Mutations in an antibody Fv against a bacterial HPr domain-containing protein

A cysteine flanked by two leucines lay on a helix at the binding site of the target, a bacterial HPr domain-containing protein. Nearby were a second helix and a strand bearing a glutamate. None of the antibodies here was made or tested; all structures and binding effects were computed.

Target sequence: MSAAPTVEKQFTVRSELGLHARPAGRLASIAGRFECEITLGRGDEWVSGSSVLSILCLAAIQGTTLRVRAIGADAEQAVMELGALIESEDDEANSGSA

Starting Fv: VH: QVQLQESGPGLVKPSETLSLTCTVSGGSISSGYYLWGWIRQPPGKGLEWIGSILQGVAPFYNPSLKSRVTISVDTSKNQFSLKMNSMTAADTAVYYCARTELIATRGSGARLIASLDYWGQGTLVTVSS VL: QSALTQPPSVSGAPGQRVAISCTGSSANIGGEDFIHWYQQLPRTAPKLLIYGYNKRPSGVPDRFSGSQSGTSASLVITGLQPEDEADYFCQSLDVNSGIEVFGTGTKVTVL

HC and LC mark the antibody's heavy and light chains, and residues without a prefix belong to the target. Numbering is sequential along each chain and follows no antibody scheme. Each round began from the parent sequence, the best design up to that point.

In round 1, the binder was altered by HC L54K/LC G98F, and its predicted grip was greatly loosened. HC L54 in CDR-H2 had rested on A21, while LC G98 in CDR-L3 had grazed L53. The variant could not be placed reliably, but a charge facing a nonpolar patch and a ring in place of glycine were both plausible costs.

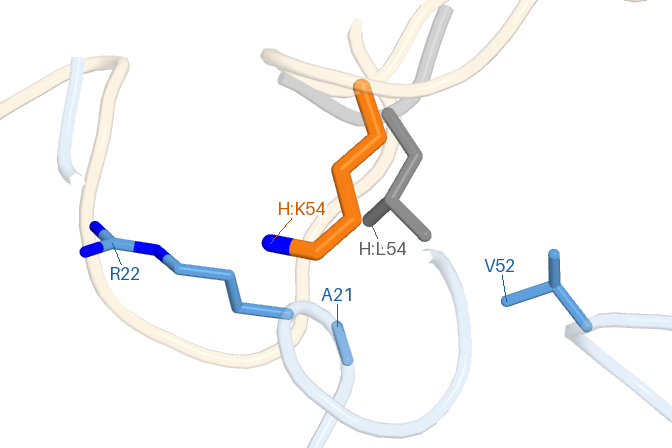
HC L54K near A21, R22 and V52, laid onto the parent pose, with the old side chain gray, the new one orange and target residues blue. Here and below, any dashes link polar atoms that lie close in one sampled model; the text goes by what most predictions agree on, which may be fewer bonds.

In round 2, HC L102R/L112I left the modelled hold looser than that of the parent sequence. In CDR-H3, HC L102 had brushed L53 and L56, and HC L112 had lain against C57. No dependable complex emerged. Arginine may have been a poor neighbour for the two target leucines.

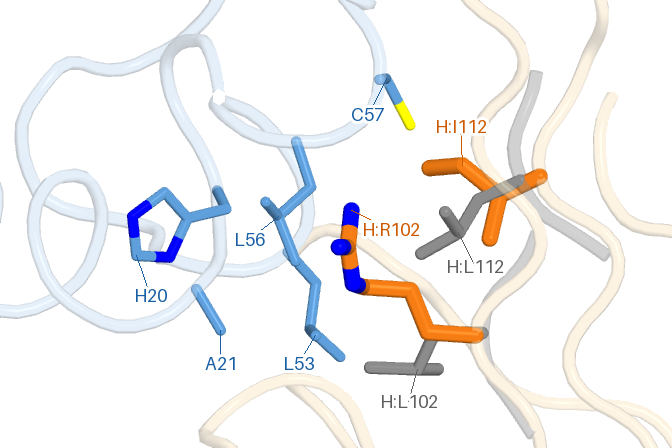
HC L102R/L112I near L53, L56 and C57, overlaid on the parent pose.

Round 3, HC S30N/R106F, improved predicted affinity. HC S30 in CDR-H1 had lacked a steady partner, whereas asparagine hydrogen-bonded to R22. In CDR-H3, HC R106 had only skirted R42, but phenylalanine settled against R42, E45 and L58. The ring probably suited the leucine and the carbon stems of the charged side chains, and avoided pairing two positive charges. HC L54 also reached V52, and HC V57 reached G25. Both mutations were carried forward, their separate shares unknown.

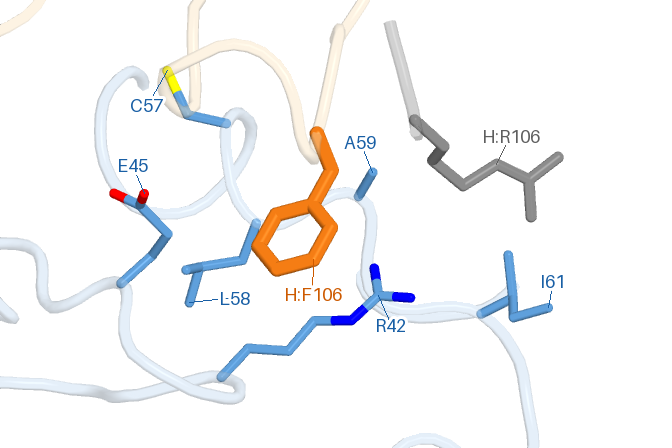
HC R106F with R42, E45 and L58.

In round 4, HC L54F/F106V/R111I seemed to leave computed affinity far lower. HC L54 had fitted against A21 and V52, HC F106 had spanned R42, E45 and L58, and HC R111 had just reached C57. Without a trustworthy structure, excess bulk at HC 54 and lost reach at HC 106 remained guesses.

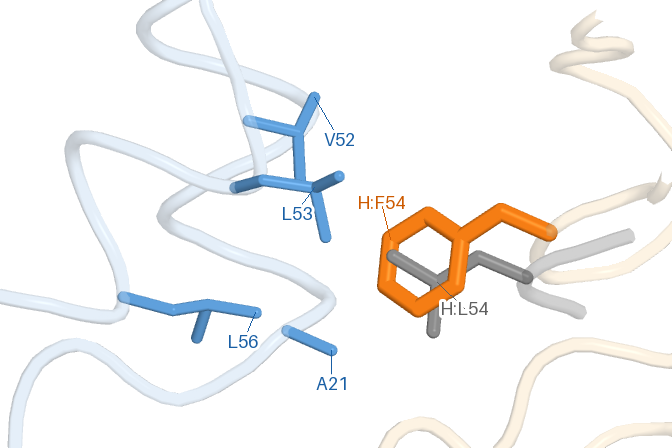
HC L54F with A21, V52, L53 and L56.

The round 5 variant, HC G32D/LC E32R, was predicted to bind far more tightly than the parent sequence. HC G32 in CDR-H1 had hardly met A21. Aspartate lay against H20 and A21 and hydrogen-bonded to H20 and the R22 backbone, near the start of a helix, where negative charge is often welcome. LC E32 in CDR-L1 had made no lasting contact, while arginine formed a salt bridge with E45, hydrogen-bonded to the W46 backbone and leaned on C57. The charge reversal presumably turned repulsion from E45 into attraction. HC V57 lost G25 and HC A104 lost C57, but both mutations entered the parent sequence.

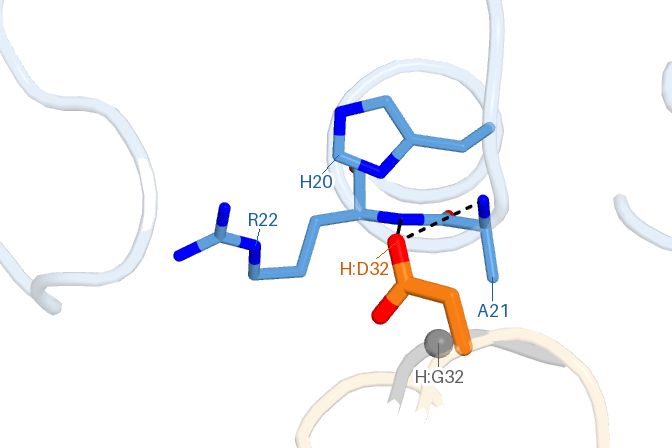
HC G32D with H20, A21 and R22.

Round 6 altered the binder by HC D32P/A104L, and its modelled grip was thereby much loosened. Proline, unable to make the aspartate's hydrogen bonds, kept only a glancing contact with A21. At HC 104 in CDR-H3, leucine met L56 where alanine had met A59. HC F106 also left R42 and E45, suggesting a displaced loop.

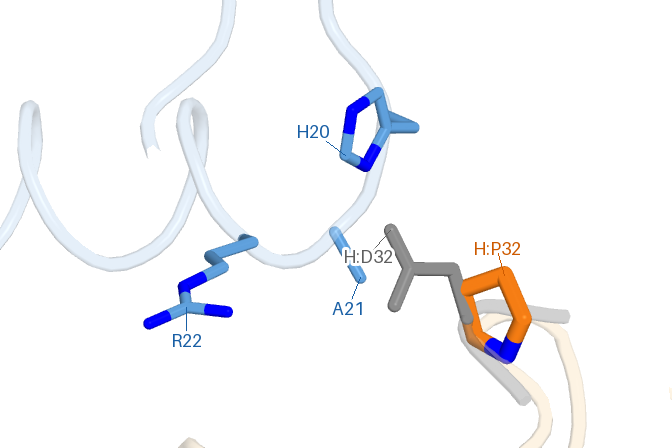
HC D32P with H20, A21 and R22.

In round 7, HC F106Y/L112I left the predicted hold far looser. Tyrosine sat on A59 instead of R42, E45 and L58, and HC 112 moved from L53, its partner by then, to C57. Either the added hydroxyl or the altered branching might have unseated CDR-H3.

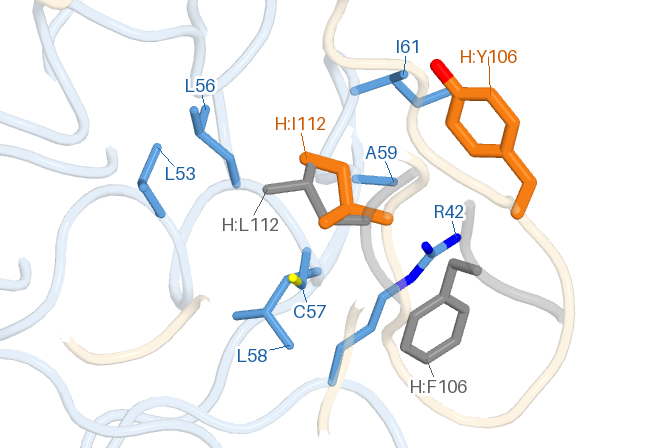
HC F106Y/L112I with R42, L53, C57, L58 and A59.

Round 8, HC D32R/LC R32M, sharply weakened predicted affinity. No binding mode was resolved with confidence. The mutations removed both the aspartate that had bonded to H20 and the R22 backbone and the charge that had paired with E45, so lost polar contacts were a likely cause.

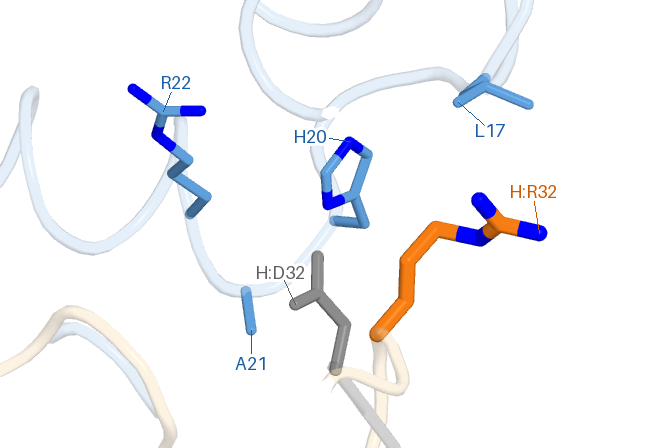
HC D32R with L17, H20, A21 and R22.

In round 9, HC A110L/LC L93M appeared to leave computed affinity much lower. In CDR-H3, leucine kept the alanine's contacts with E45 and C57 and added L58, while LC 93 in CDR-L3 stayed on L53. However, HC F106 lost R42, E45 and L58. The larger side chain at HC 110 may have crowded the ring out.

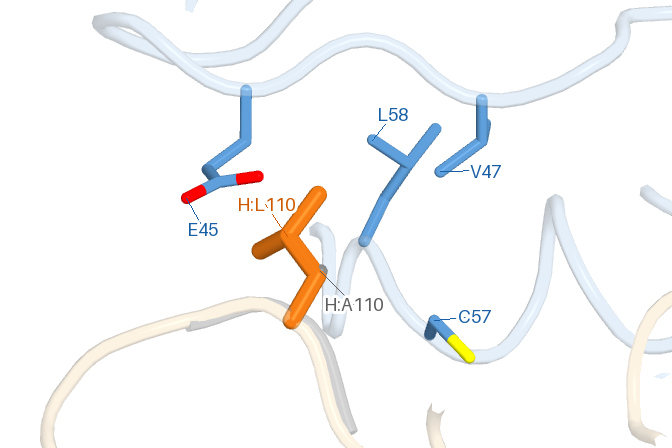
HC A110L with E45, V47, C57 and L58.

The round 10 variant, HC Y33L/A104P/LC N96Y, was expected to bind more tightly than the parent sequence. HC Y33 in CDR-H1 had only skimmed H20, whereas leucine found a nonpolar partner in L56. HC P104 stayed on A59 and perhaps stiffened its loop. In CDR-L3, LC Y96 traded the asparagine's hydrogen bond to S54 for packing against S48 and S51, keeping its backbone bond to S51. Although HC D32 lost its hydrogen bond to H20, all three mutations were kept.

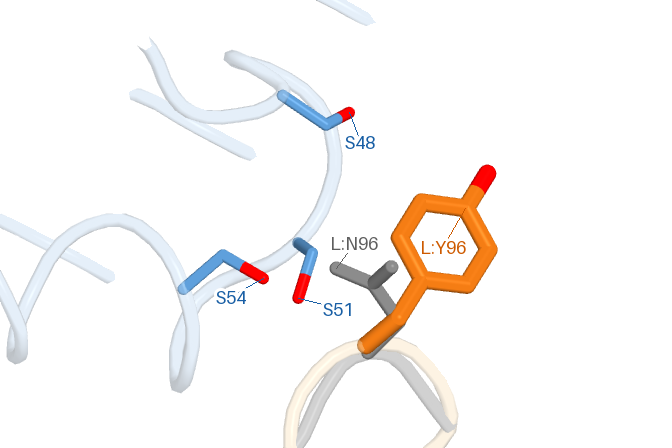
LC N96Y with S48, S51 and S54.

In round 11, the binder was changed by HC D32V/V57W/P104W, and its predicted grip slackened greatly. HC D32 had contacted H20 and bonded to the A21 backbone, HC V57 in CDR-H2 had touched A21 and V52, and HC P104 had rested on A59. The variant's placement was uncertain, but valine could not replace that bond, and the tryptophans may not have fitted.

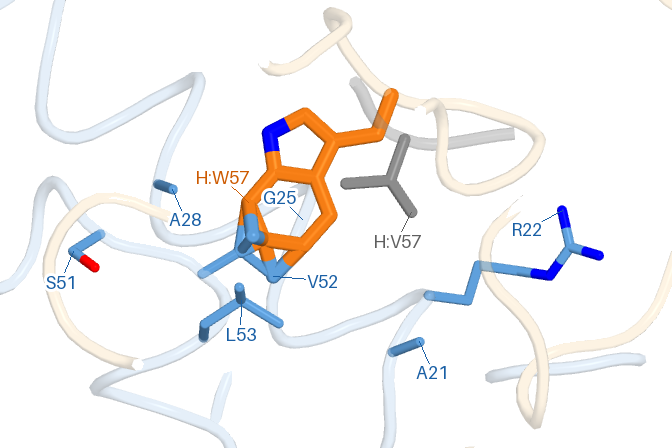
HC V57W with A21, G25 and V52.

In round 12, HC F106L/LC R32K/LC L93F left the computed hold much looser. HC L106 met A59 in place of R42, E45 and L58. LC K32 retained the charge but none of the arginine's contacts, suggesting that reach and hydrogen-bonding geometry mattered too. LC F93 remained on L53, though LC V95 lost its backbone bond to S51.

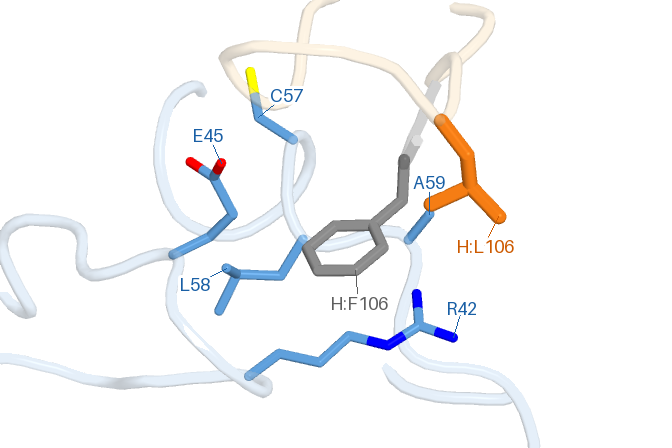
HC F106L with R42, E45, L58 and A59.

Round 13, HC F106N/A110V/LC Y96L, greatly weakened modelled affinity. The small, polar asparagine held none of the ring's contacts, while valine added L58 to the alanine's E45 and C57. LC L96 preserved the backbone bond to S51 but no longer covered S48 and S51. Lost aromatic packing probably outweighed any gain.

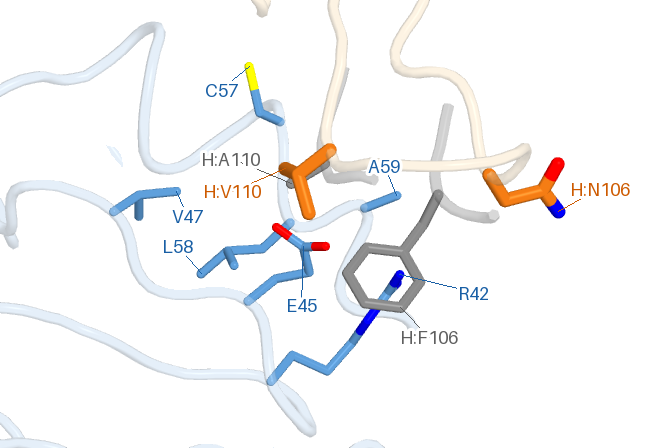
HC F106N/A110V with R42, E45, C57 and L58.

In round 14, HC P104R/F106R seemed to leave predicted affinity far lower. HC R104 exchanged A59 for a salt bridge with E45 and a bond to the C57 backbone, but came close to the like charge of R42. HC R106 merely grazed E45, and LC R32 lost its bond to W46. The new polar contacts apparently could not offset the repulsion and the missing ring.

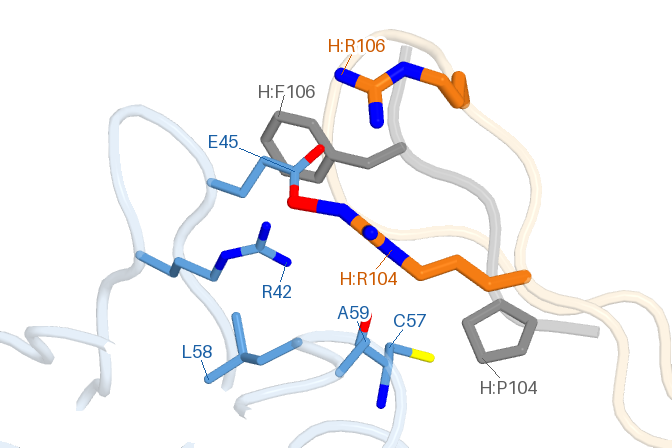
HC P104R/F106R near R42, E45 and C57, with the old binder laid onto the new pose.

The round 15 variant, HC P104I/F106G/G109Y, was computed to bind less tightly than the parent sequence. Isoleucine met L56 and C57 instead of A59, glycine gave up the ring's contacts, and HC 109 still only brushed E45. New packing, including HC F60 on V52 and HC L112 on C57, may have cushioned the loss.

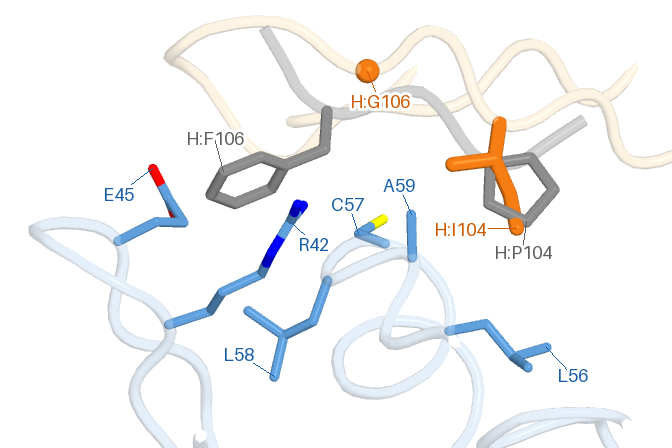
HC P104I/F106G with R42, E45, L56, C57 and A59.

Round 16 altered the binder by HC V57P/LC R32G, and its expected grip was greatly loosened. Neither new residue held a steady contact, so the packing on A21 and V52 vanished from HC 57, as did the links to E45, W46 and C57 from LC 32. HC A110 also slipped off E45.

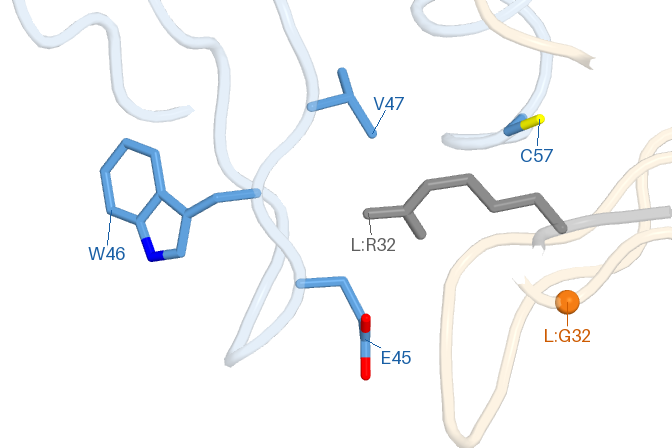
LC R32G with E45, W46 and C57.

In round 17, HC V57A/A110I left the predicted hold far looser. The shorter alanine gave up A21 and scarcely reached G25 and V52. Isoleucine added V47 to E45 and C57, but LC R32 lost its salt bridge, hydrogen bond and packing, plausibly because the two side chains competed for space.

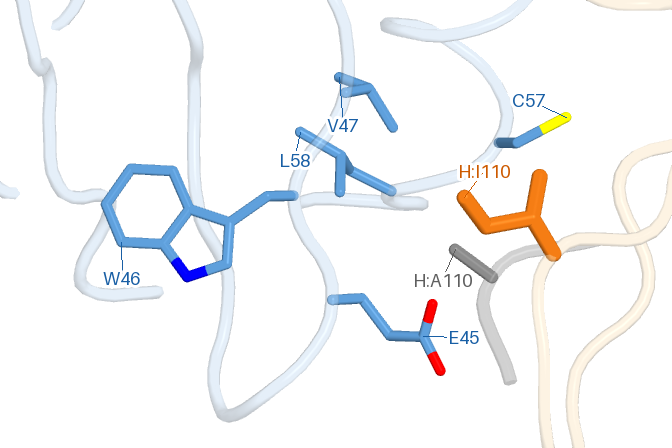
HC A110I with E45, W46, V47 and C57.

The best design overall came from round 10 and carried HC S30N/G32D/Y33L/A104P/R106F and LC E32R/N96Y. It was predicted to bind far better than the starting Fv, with a confidently modelled interface.

Final Fv: VH: QVQLQESGPGLVKPSETLSLTCTVSGGSINSDLYLWGWIRQPPGKGLEWIGSILQGVAPFYNPSLKSRVTISVDTSKNQFSLKMNSMTAADTAVYYCARTELIPTFGSGARLIASLDYWGQGTLVTVSS VL: QSALTQPPSVSGAPGQRVAISCTGSSANIGGRDFIHWYQQLPRTAPKLLIYGYNKRPSGVPDRFSGSQSGTSASLVITGLQPEDEADYFCQSLDVYSGIEVFGTGTKVTVL

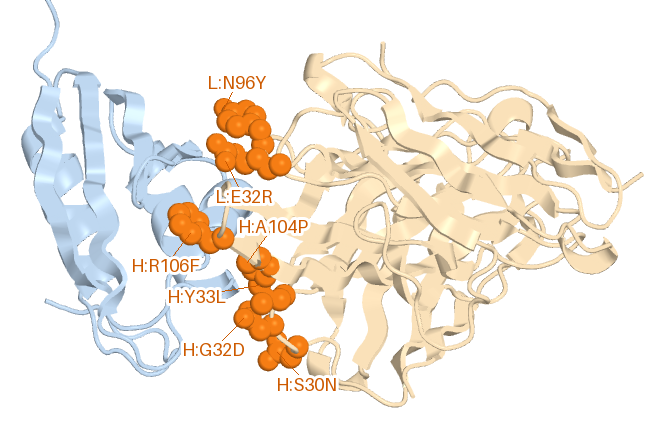
The whole final complex, with the target pale blue, the binder pale orange and side chains that differ from the start as orange spheres.

The predictions favored a nonpolar cover for the target's helices, with HC L54 and HC V57 on A21 and V52, HC L33 on L56, and HC F60, LC L93 and LC V95 on L53. Around it they favored phenylalanine at HC 106 across R42, E45 and L58, arginine at LC 32 to pair with E45, and aspartate at HC 32 beside H20 and A21. HC P104 on A59, LC Y96 over S48 and S51, and CDR-L3 backbone bonds to S51 completed the interface.

They disfavored replacing HC F106, LC R32 or HC D32, even with tyrosine for the phenylalanine or lysine for the arginine. They also disfavored positive charge facing the nonpolar patch or R42, and larger side chains at HC 110, which gained contacts while neighbours lost theirs. Since every round combined mutations, these preferences were inferred from groups of changes and were never isolated at a single position.